# A minibinder for ribonuclease P protein

The target is the ribonuclease P protein component of Xylella fastidiosa.

Target sequence: MNSCKRFPRSARICLRSEYYVAFEQGRRYSSVLLRLHHLPTSGPVRLGLVVSRRVDIRAVNRNRIKRALREVMRQIAYKLVPGDYVVVVRQTAKDVSNAELSVALLSLLRRIGALPLAPIDNAMLPFFERNCSRK

Starting binder: QHFDIKEANRALKKLRKIYKELKADPKLKNSAGYRIAKRILDFYKENGLEEVVEEFAEKHPEEVEDIFLYLDIYDQHPQ

In silico complex, binder last:
């Protein structure tokens, strides 16, 4: 089976102290559903997920949310600026679909500049650039 | 939802362990999380559990949210 895009365990933040460092020293960006911390490093892209019991007491739903977010990261990690990414799920995300979770994470990753915009100059042109292209 | 004395006591015990970890780590010993944890624990020593909840939950909700993040990480990653 094709597993080249799987998100390996070595690409997960494993130590409590590493979460705390990313939380304290990383750049912070927030949306209604998610909070993102990105600590740039010279190492690989690593992912840490935090889904509180305050989001949902049911482990099955917390795991659904984690799996959806890991899937997004698995697919785009090769495009990301290196470093540690800690994604904190907010209580508003309790009943939000996997598709909405995916859109929210991608939007935050674009806001922090973690998704390089090469070969998509026309598609990645800010809405200002899109408006200016009529010149 | 509602205030639970037992749950708050457990959270403070965990926060004290987290505080010691932050204090011992050169990358974290002067962090915002270290300072917030210290403020909460010092306030608890002088005032008690209910006063901590009233002071921080009402006046410092952003700091409380950050502390819960530390607690959540602690629960998820025992080391």
């Amino acid at each position: 089976m094709n597993s080249c895009k799987r998100f390996p365990r070595s690409a997960r933040i494993c130590l409590r102290s590493e979460y705390y460092v990313a939380f304290e020293q990383g750049r912070r960006y927030s949306s209604v559903l998610l909070r993102l911390h990105h600590l740039p490093t010279s190492g690989p892209v690593r992912l840490g997920l935090v889904v509180s019991r305050r989001v949902d007491i049911r482990a099955v739903n917390r795991n659904r949310i984690k799996r959806a977010l890991r899937e997004v990261m698995r697919q785009i990690a090769y495009k990301l600026v290196p470093g540690d990414y800690v994604v904190v799920v907010r209580q508003t995300a309790k009943d939000v679909s996997n598709a909405e979770l995916s859109v929210a994470l991608l939007s935050l990753l674009r806001r922090i500049g973690a998704l390089p915009l090469a070969p998509i100059d026309n598609a990645m042109l800010p809405f200002f650039e899109r408006n200016c292209s009529r010149k | 939802q509602h205030f639970d004395i037992k749950e708050a006591n457990r959270a403070l015990k965990k926060l004290r362990k987290i505080y010691k970890e932050l204090k011992a780590d050169p990358k974290l010993k002067n962090s915002a999380g270290y300072r917030i944890a210290k403020r909460i624990l010092d306030f608890y020593k002088e005032n008690g559990l209910e006063e901590v909840v009233e002071e921080f939950a009402e006046k410092h909700p952003e700091e409380v949210e950050d502390i819960f993040l530390y607690l959540d990480i602690y629960d998820q990653h025992p080391q």

All structures and shifts in binding described here are computed predictions, with none measured at the bench.

## Helix 4 and the flanking loops

What do Y70S and P78N do to the starting binder? Its Tyr70 lies against the target's Tyr20, Phe23 and Glu24, hydrogen-bonding to Glu24, while its Pro78 backbone bonds to target Arg16. The design is predicted to bind much more weakly, so the start remains the incumbent. Ser70 keeps only a backbone bond to Tyr20, and Asn78 hardly reaches Arg16. Losing the broad aromatic ring probably matters, though either change could contribute.

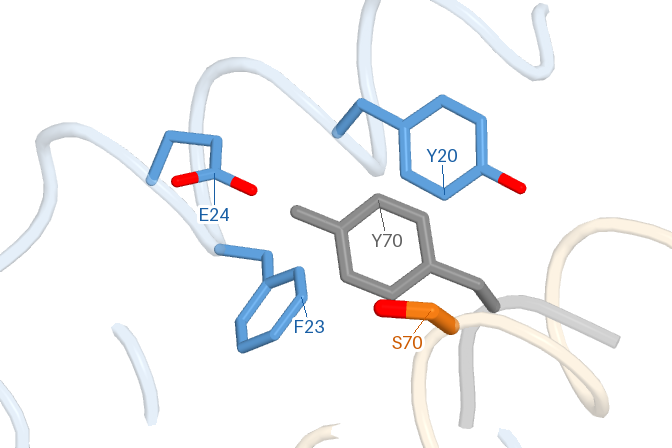
Y70S, with the old side chain gray, the new one orange, and target Tyr20, Phe23 and Glu24 blue. Only one of the repeated predictions is pictured each time, with dashes for its possible hydrogen bonds; a bond that most other predictions lack is treated as absent in the text.

How do F68Y and I73W fare? Binder Phe68 touches target Arg54, and Ile73 sits among the target's Arg16, Tyr19, Tyr20 and Val50. Predicted binding is far weaker, and the binder cannot be placed reliably. Tryptophan may be too bulky for the space isoleucine fills.

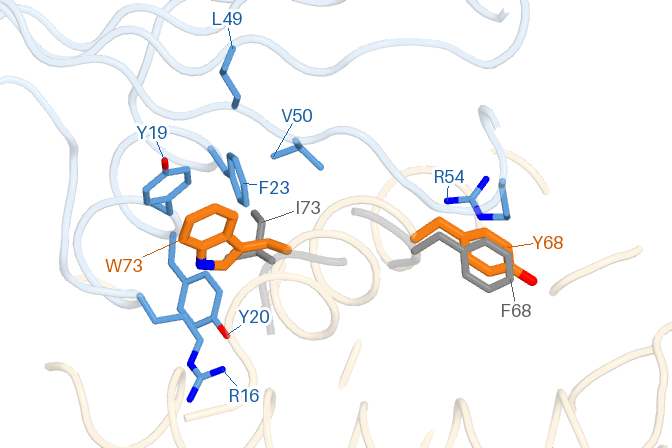
I73W and F68Y near target Arg16, Tyr19, Tyr20, Val50 and Arg54.

What about F68Q with H77L? Phe68 meets target Arg54, while His77, in the binder's tail, contacts target Arg16 and hydrogen-bonds to Tyr19. Predicted binding is about the same, and the incumbent stays. Gln68 still touches Arg54, and Leu77 keeps both neighbors without the Tyr19 bond, suggesting that neither original ring is essential.

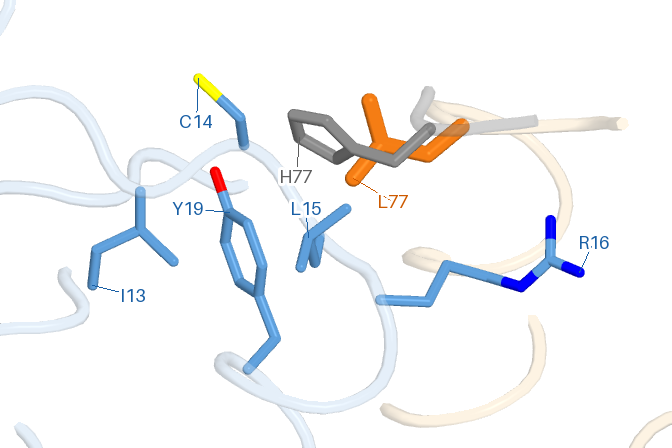
H77L beside target Leu15, Arg16 and Tyr19.

What follows from K27H and Y70E? The binder's loop residue Lys27 contacts target Val21 and Gln25, and its Tyr70 covers Tyr20, Phe23 and Glu24. This pair is predicted to bind far more weakly. No dependable arrangement emerges, but glutamate would plausibly sacrifice aromatic contact and repel target Glu24.

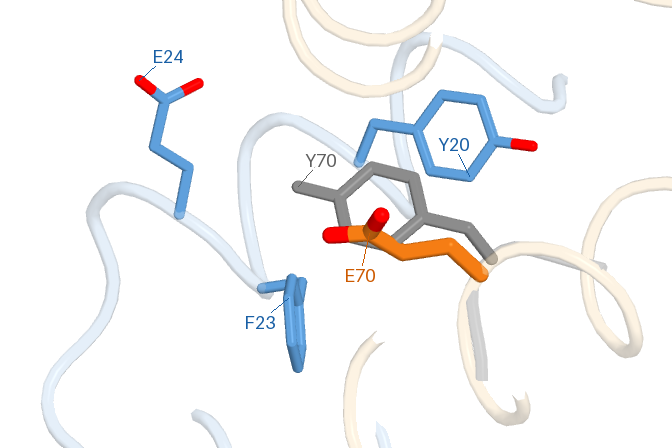
Y70E beside target Tyr20, Phe23 and Glu24.

How does the binder respond to S31Y and L69V? Its loop residue Ser31 touches target Glu24, and its Leu69, on helix 4, meets the target's Phe23, Val50 and Val88. Modelled binding weakens sharply. Tyr31 now meets target Gln25, Val69 loses Val50, and binder Asp72 loses its salt bridge to target Arg54. This design alone cannot separate the two changes.

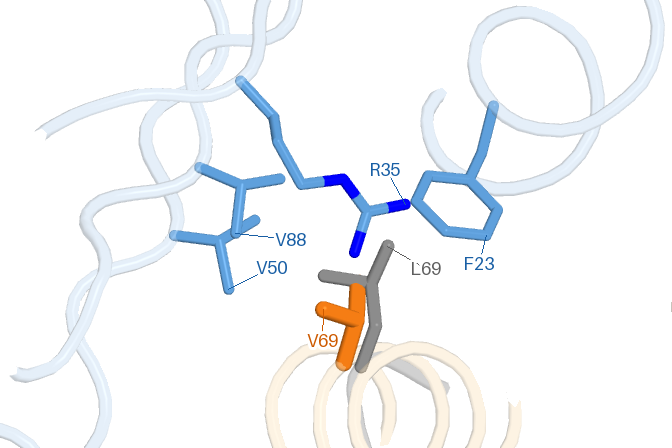
L69V among target Phe23, Arg35, Val50 and Val88.

What happens with L22M and Y74N? Leu22, on binder helix 1, touches target Tyr20, while Tyr74 lies along target Arg16. The result is expected to bind much more weakly. Met22 finds no lasting partner, although Asn74 touches and hydrogen-bonds to Arg16. That bond apparently cannot make up for the leucine contact, the ring, or both.

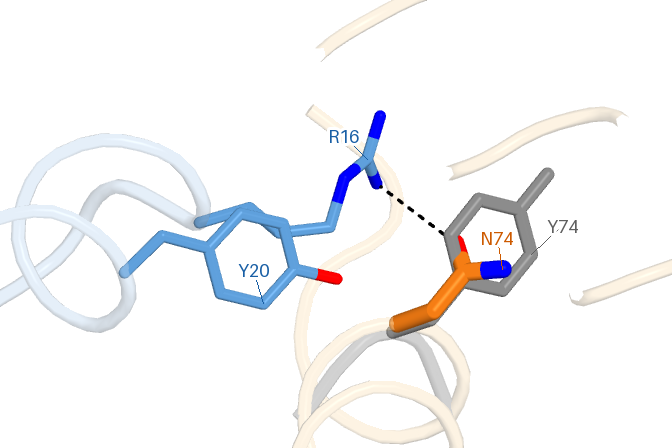
Y74N beside target Arg16 and Tyr20.

## Around the target's Phe23 and Arg16

What does L69V do alone? Binder Leu69 occupies the hydrophobic patch of target Phe23, Val50 and Val88. This design is predicted to bind more tightly and becomes the incumbent. Val69 keeps Phe23 and Val88 but adds nothing, so the contacts do not explain the gain. The earlier loss with this change now points to S31Y, at least in that pairing.

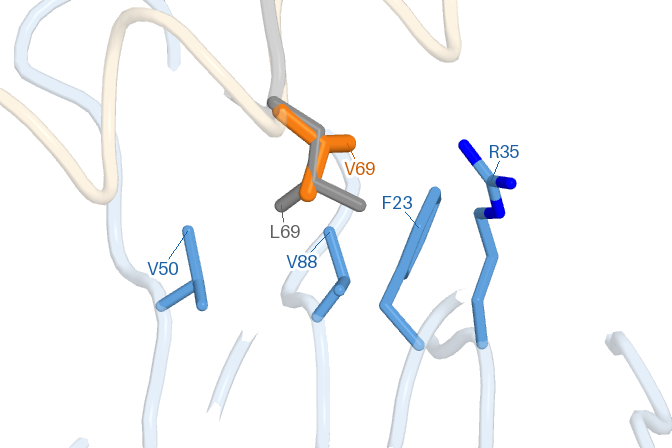
L69V facing target Phe23, Arg35, Val50 and Val88.

With Val69 carried forward, what do K27M and D66Q bring? Binder Lys27 contacts target Val21 and Gln25; Asp66 touches target Phe23 and forms salt bridges with Arg28 and Arg35. The pair is predicted to bind more weakly. Met27 preserves its contacts, while Gln66 loses both bridges. Lost charge pairing is one possible cause, but neither change is isolated.

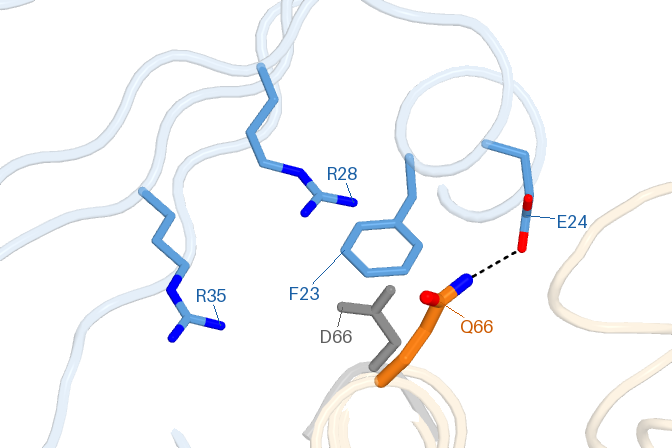
D66Q near target Phe23, Arg28 and Arg35.

Where do L28I and I73W lead? The binder's Leu28 rests against target Tyr20, Val21 and Glu24, and its Ile73 against Arg16, Tyr19, Tyr20 and Val50. Computed binding is far weaker, with no trustworthy placement. Both designs containing Trp73 end this way, strengthening the suspicion of crowding.

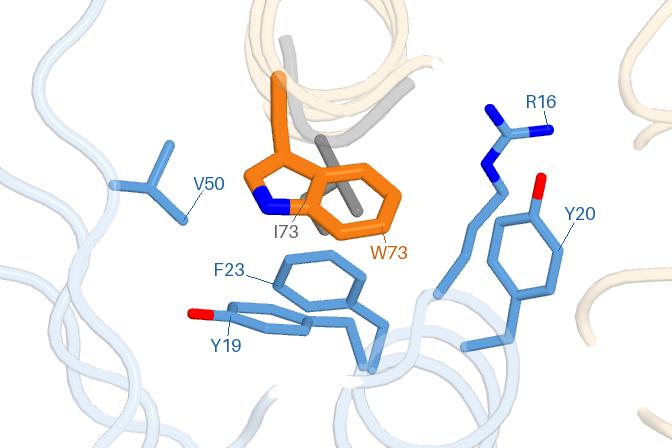
I73W among target Arg16, Tyr19, Tyr20 and Val50.

What is the effect of E21K with F68Y? Glu21, on binder helix 1, pairs with target Arg16, and Phe68 touches target Arg54. The design is predicted to bind much more weakly. Tyr68 keeps its contact, but Lys21 has no stable partner. Reversing the charge near an arginine is the likelier cause.

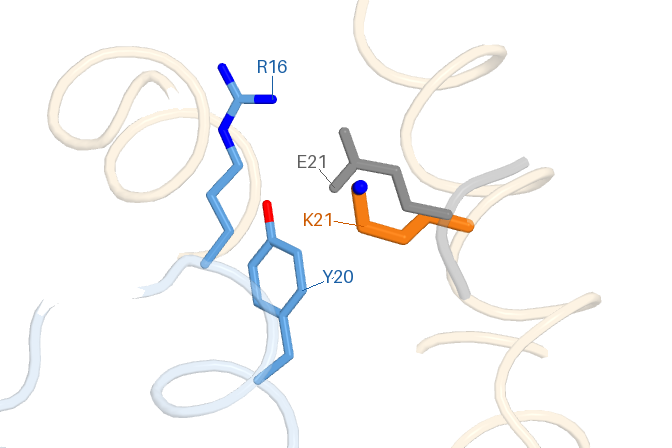
E21K near target Arg16 and Tyr20.

How does V69D compare? Binder Val69 sits against target Phe23 and Val88. The aspartate version is predicted to bind more weakly. Asp69 gains a salt bridge to target Arg35 but loses Val88, and binder Glu65 loses its bridges to target Arg35 and Arg90. A charge seems poorly suited to this greasy patch and may compete with Glu65.

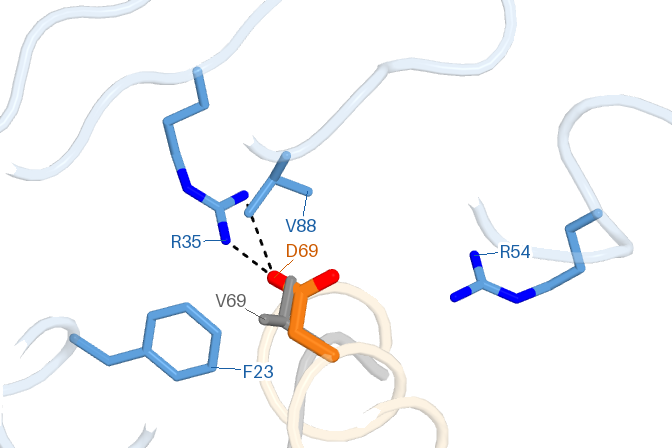
V69D near target Phe23, Arg35 and Val88.

What comes of D66E? Binder Asp66 touches target Phe23 and pairs with Arg28 and Arg35. Predicted binding is essentially unchanged, so Asp66 stays. Glu66 retains those contacts while approaching the target's negative Glu24, suggesting there is room for a longer acid but no advantage.

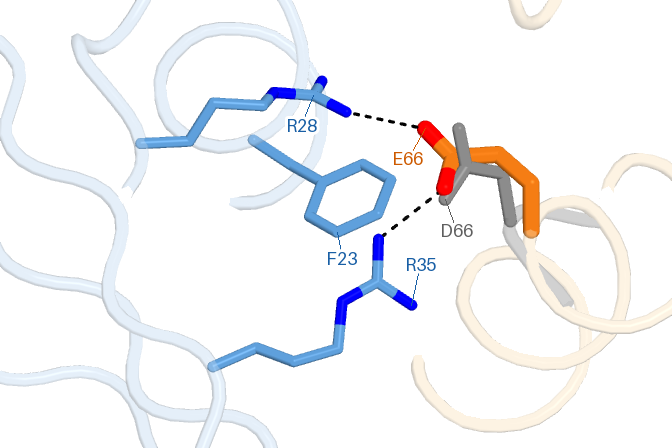
D66E beside target Phe23, Arg28 and Arg35.

And Y74Q? The binder's Tyr74 rests against target Arg16. With glutamine, the design is predicted to bind more weakly. Gln74 still reaches Arg16, but binder Ile18 loses target Tyr20. A flat ring probably offers arginine a better surface than a flexible amide does.

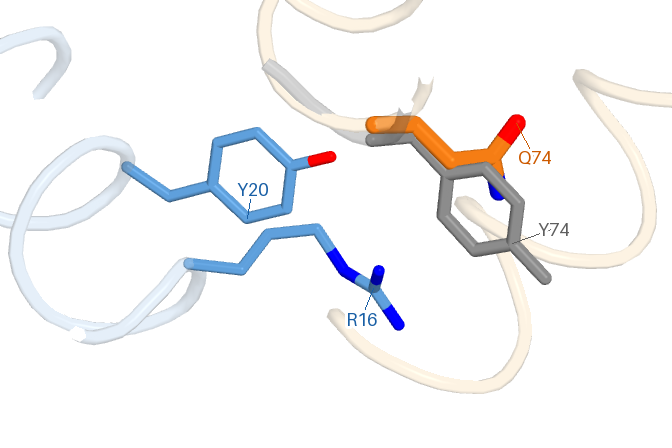
Y74Q beside target Arg16 and Tyr20.

What if D66I accompanies Y74F? Binder Asp66 bridges to target Arg28 and Arg35 beside Phe23, and Tyr74 meets target Arg16. Predicted binding holds about level, and the incumbent stays. Phe74 retains Arg16, consistent with the ring mattering more than its hydroxyl. Ile66 only grazes Phe23, so the salt bridges appear dispensable, unless Phe74 offsets their loss.

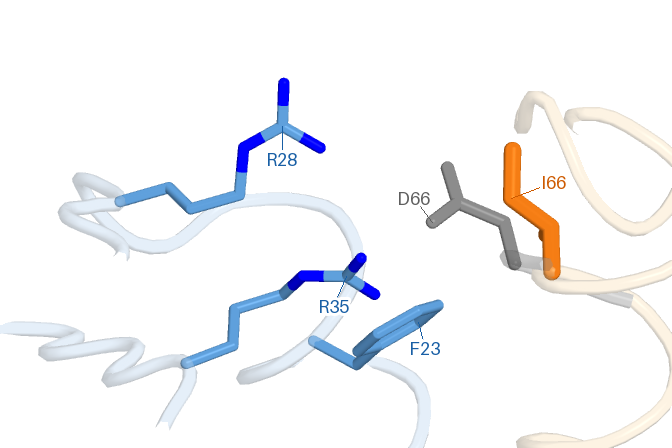
D66I beside target Phe23, Arg28 and Arg35.

## The binder's ends and its helices 2 and 4

How do V69E and H77F play out? Binder Val69 contacts target Phe23 and Val88, while His77 contacts target Arg16 and Tyr19. Together they are predicted to make binding much weaker. Glu69 adds a salt bridge to target Arg35 and a hydrogen bond to His37, and Phe77 extends to target Cys14 and Leu15. As with aspartate, the cost of partly burying a charge at position 69 may outweigh the new contacts.

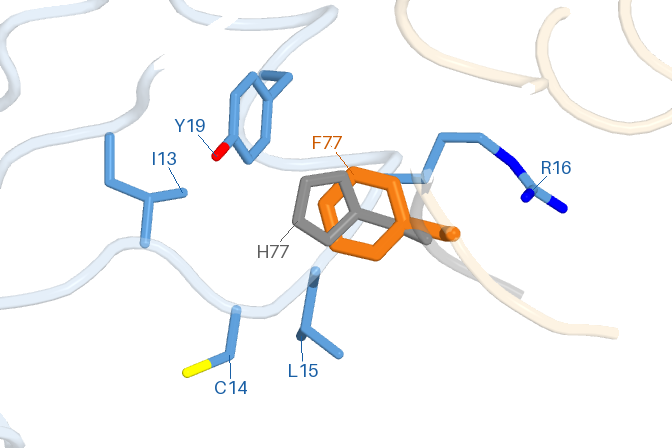
H77F near target Cys14, Leu15, Arg16 and Tyr19.

What about G33E with H77F? Gly33, on binder helix 2, bonds through its backbone to target Glu24, and His77 lies against target Arg16 and Tyr19. This design is predicted to bind more tightly, and both changes join Val69 in the incumbent. The binder shifts: Glu33 pairs with target Arg16 and touches Tyr20, residues that helix 1 releases. Binder Ala32 gains target Tyr20 and Val21, and the binder's own Arg35 meets target Glu24. Phe77 spreads across target Cys14, Leu15, Arg16 and Tyr19. Both the new charge pair and the wider ring contact may help.

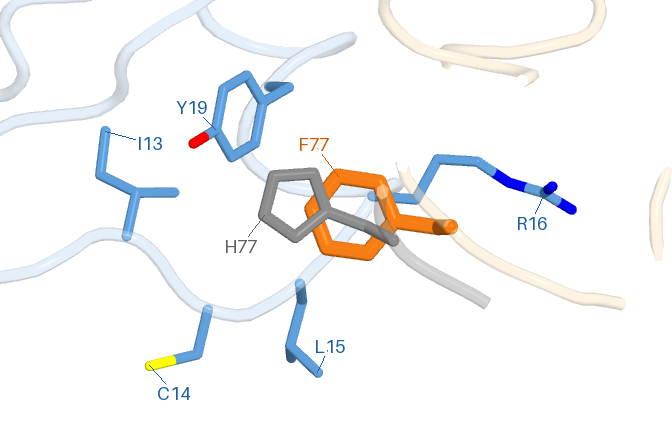
H77F alongside target Cys14, Leu15, Arg16 and Tyr19.

What does Q1E do? At the binder's tip, Gln1 only brushes target Arg90. Predicted binding scarcely moves, and the change is not kept. Glu1 skims target Gln91 and Thr92, probably too loosely to matter.

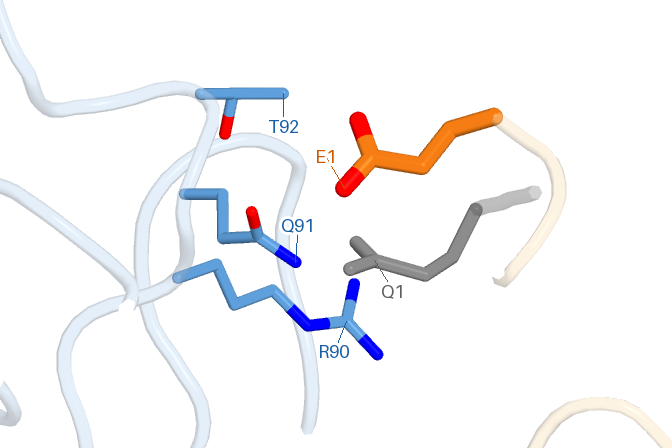
Q1E near target Arg90, Gln91 and Thr92.

How does E33Y fare? Binder Glu33 pairs with target Arg16 and leans on Tyr20. The tyrosine design is predicted to bind far more weakly. The binder shifts again, with Tyr33 against target Glu24, binder Glu21 reclaiming Arg16, and binder Ala32 losing Tyr20 and Val21. This single change suggests that Glu33 anchors helix 2 in the incumbent's arrangement.

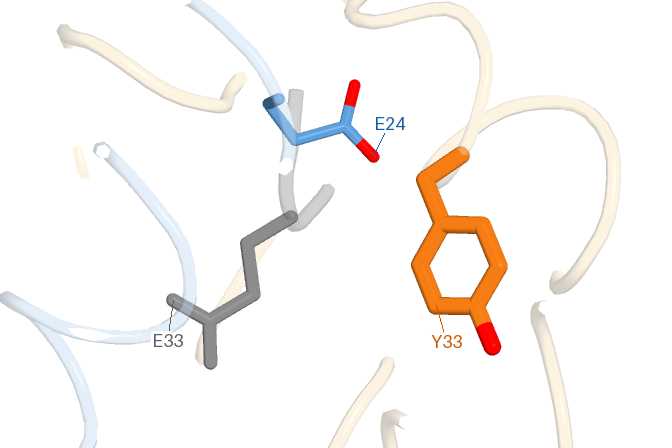
E33Y near target Glu24, with the old binder overlaid on the new pose.

## The whole interface

The best design carries G33E, L69V and H77F, and is predicted to bind much more tightly than the start, with a confidently modelled interface.

Final binder: QHFDIKEANRALKKLRKIYKELKADPKLKNSAEYRIAKRILDFYKENGLEEVVEEFAEKHPEEVEDIFVYLDIYDQFPQ

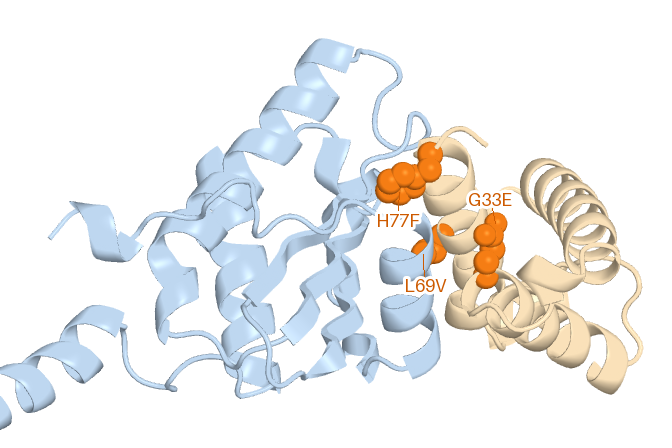
The final complex, with the target pale blue, the binder pale orange, and side chains that differ from the start as orange spheres.

The predictions favor a hydrophobic face on binder helix 4 against the target's Tyr19, Tyr20, Phe23 and Val88. Compact valine at position 69 does better than leucine or an acid. Tyrosine at 70 and isoleucine at 73 look worth keeping, though that evidence comes from paired changes.

Around target Arg16, they favor aromatic rings at binder positions 74 and 77 and an acidic partner, supplied first by Glu21 and finally by Glu33. The binder's Glu65, Asp66 and Asp72 pair with other target arginines, although position 66 allows some variety.

The modelled results argue against acids at 69, serine or glutamate at 70, tryptophan at 73, amides at 74, tyrosine at 31 or 33, and a positive charge facing target Arg16. Extra salt bridges and hydrogen bonds do not by themselves ensure tighter predicted binding.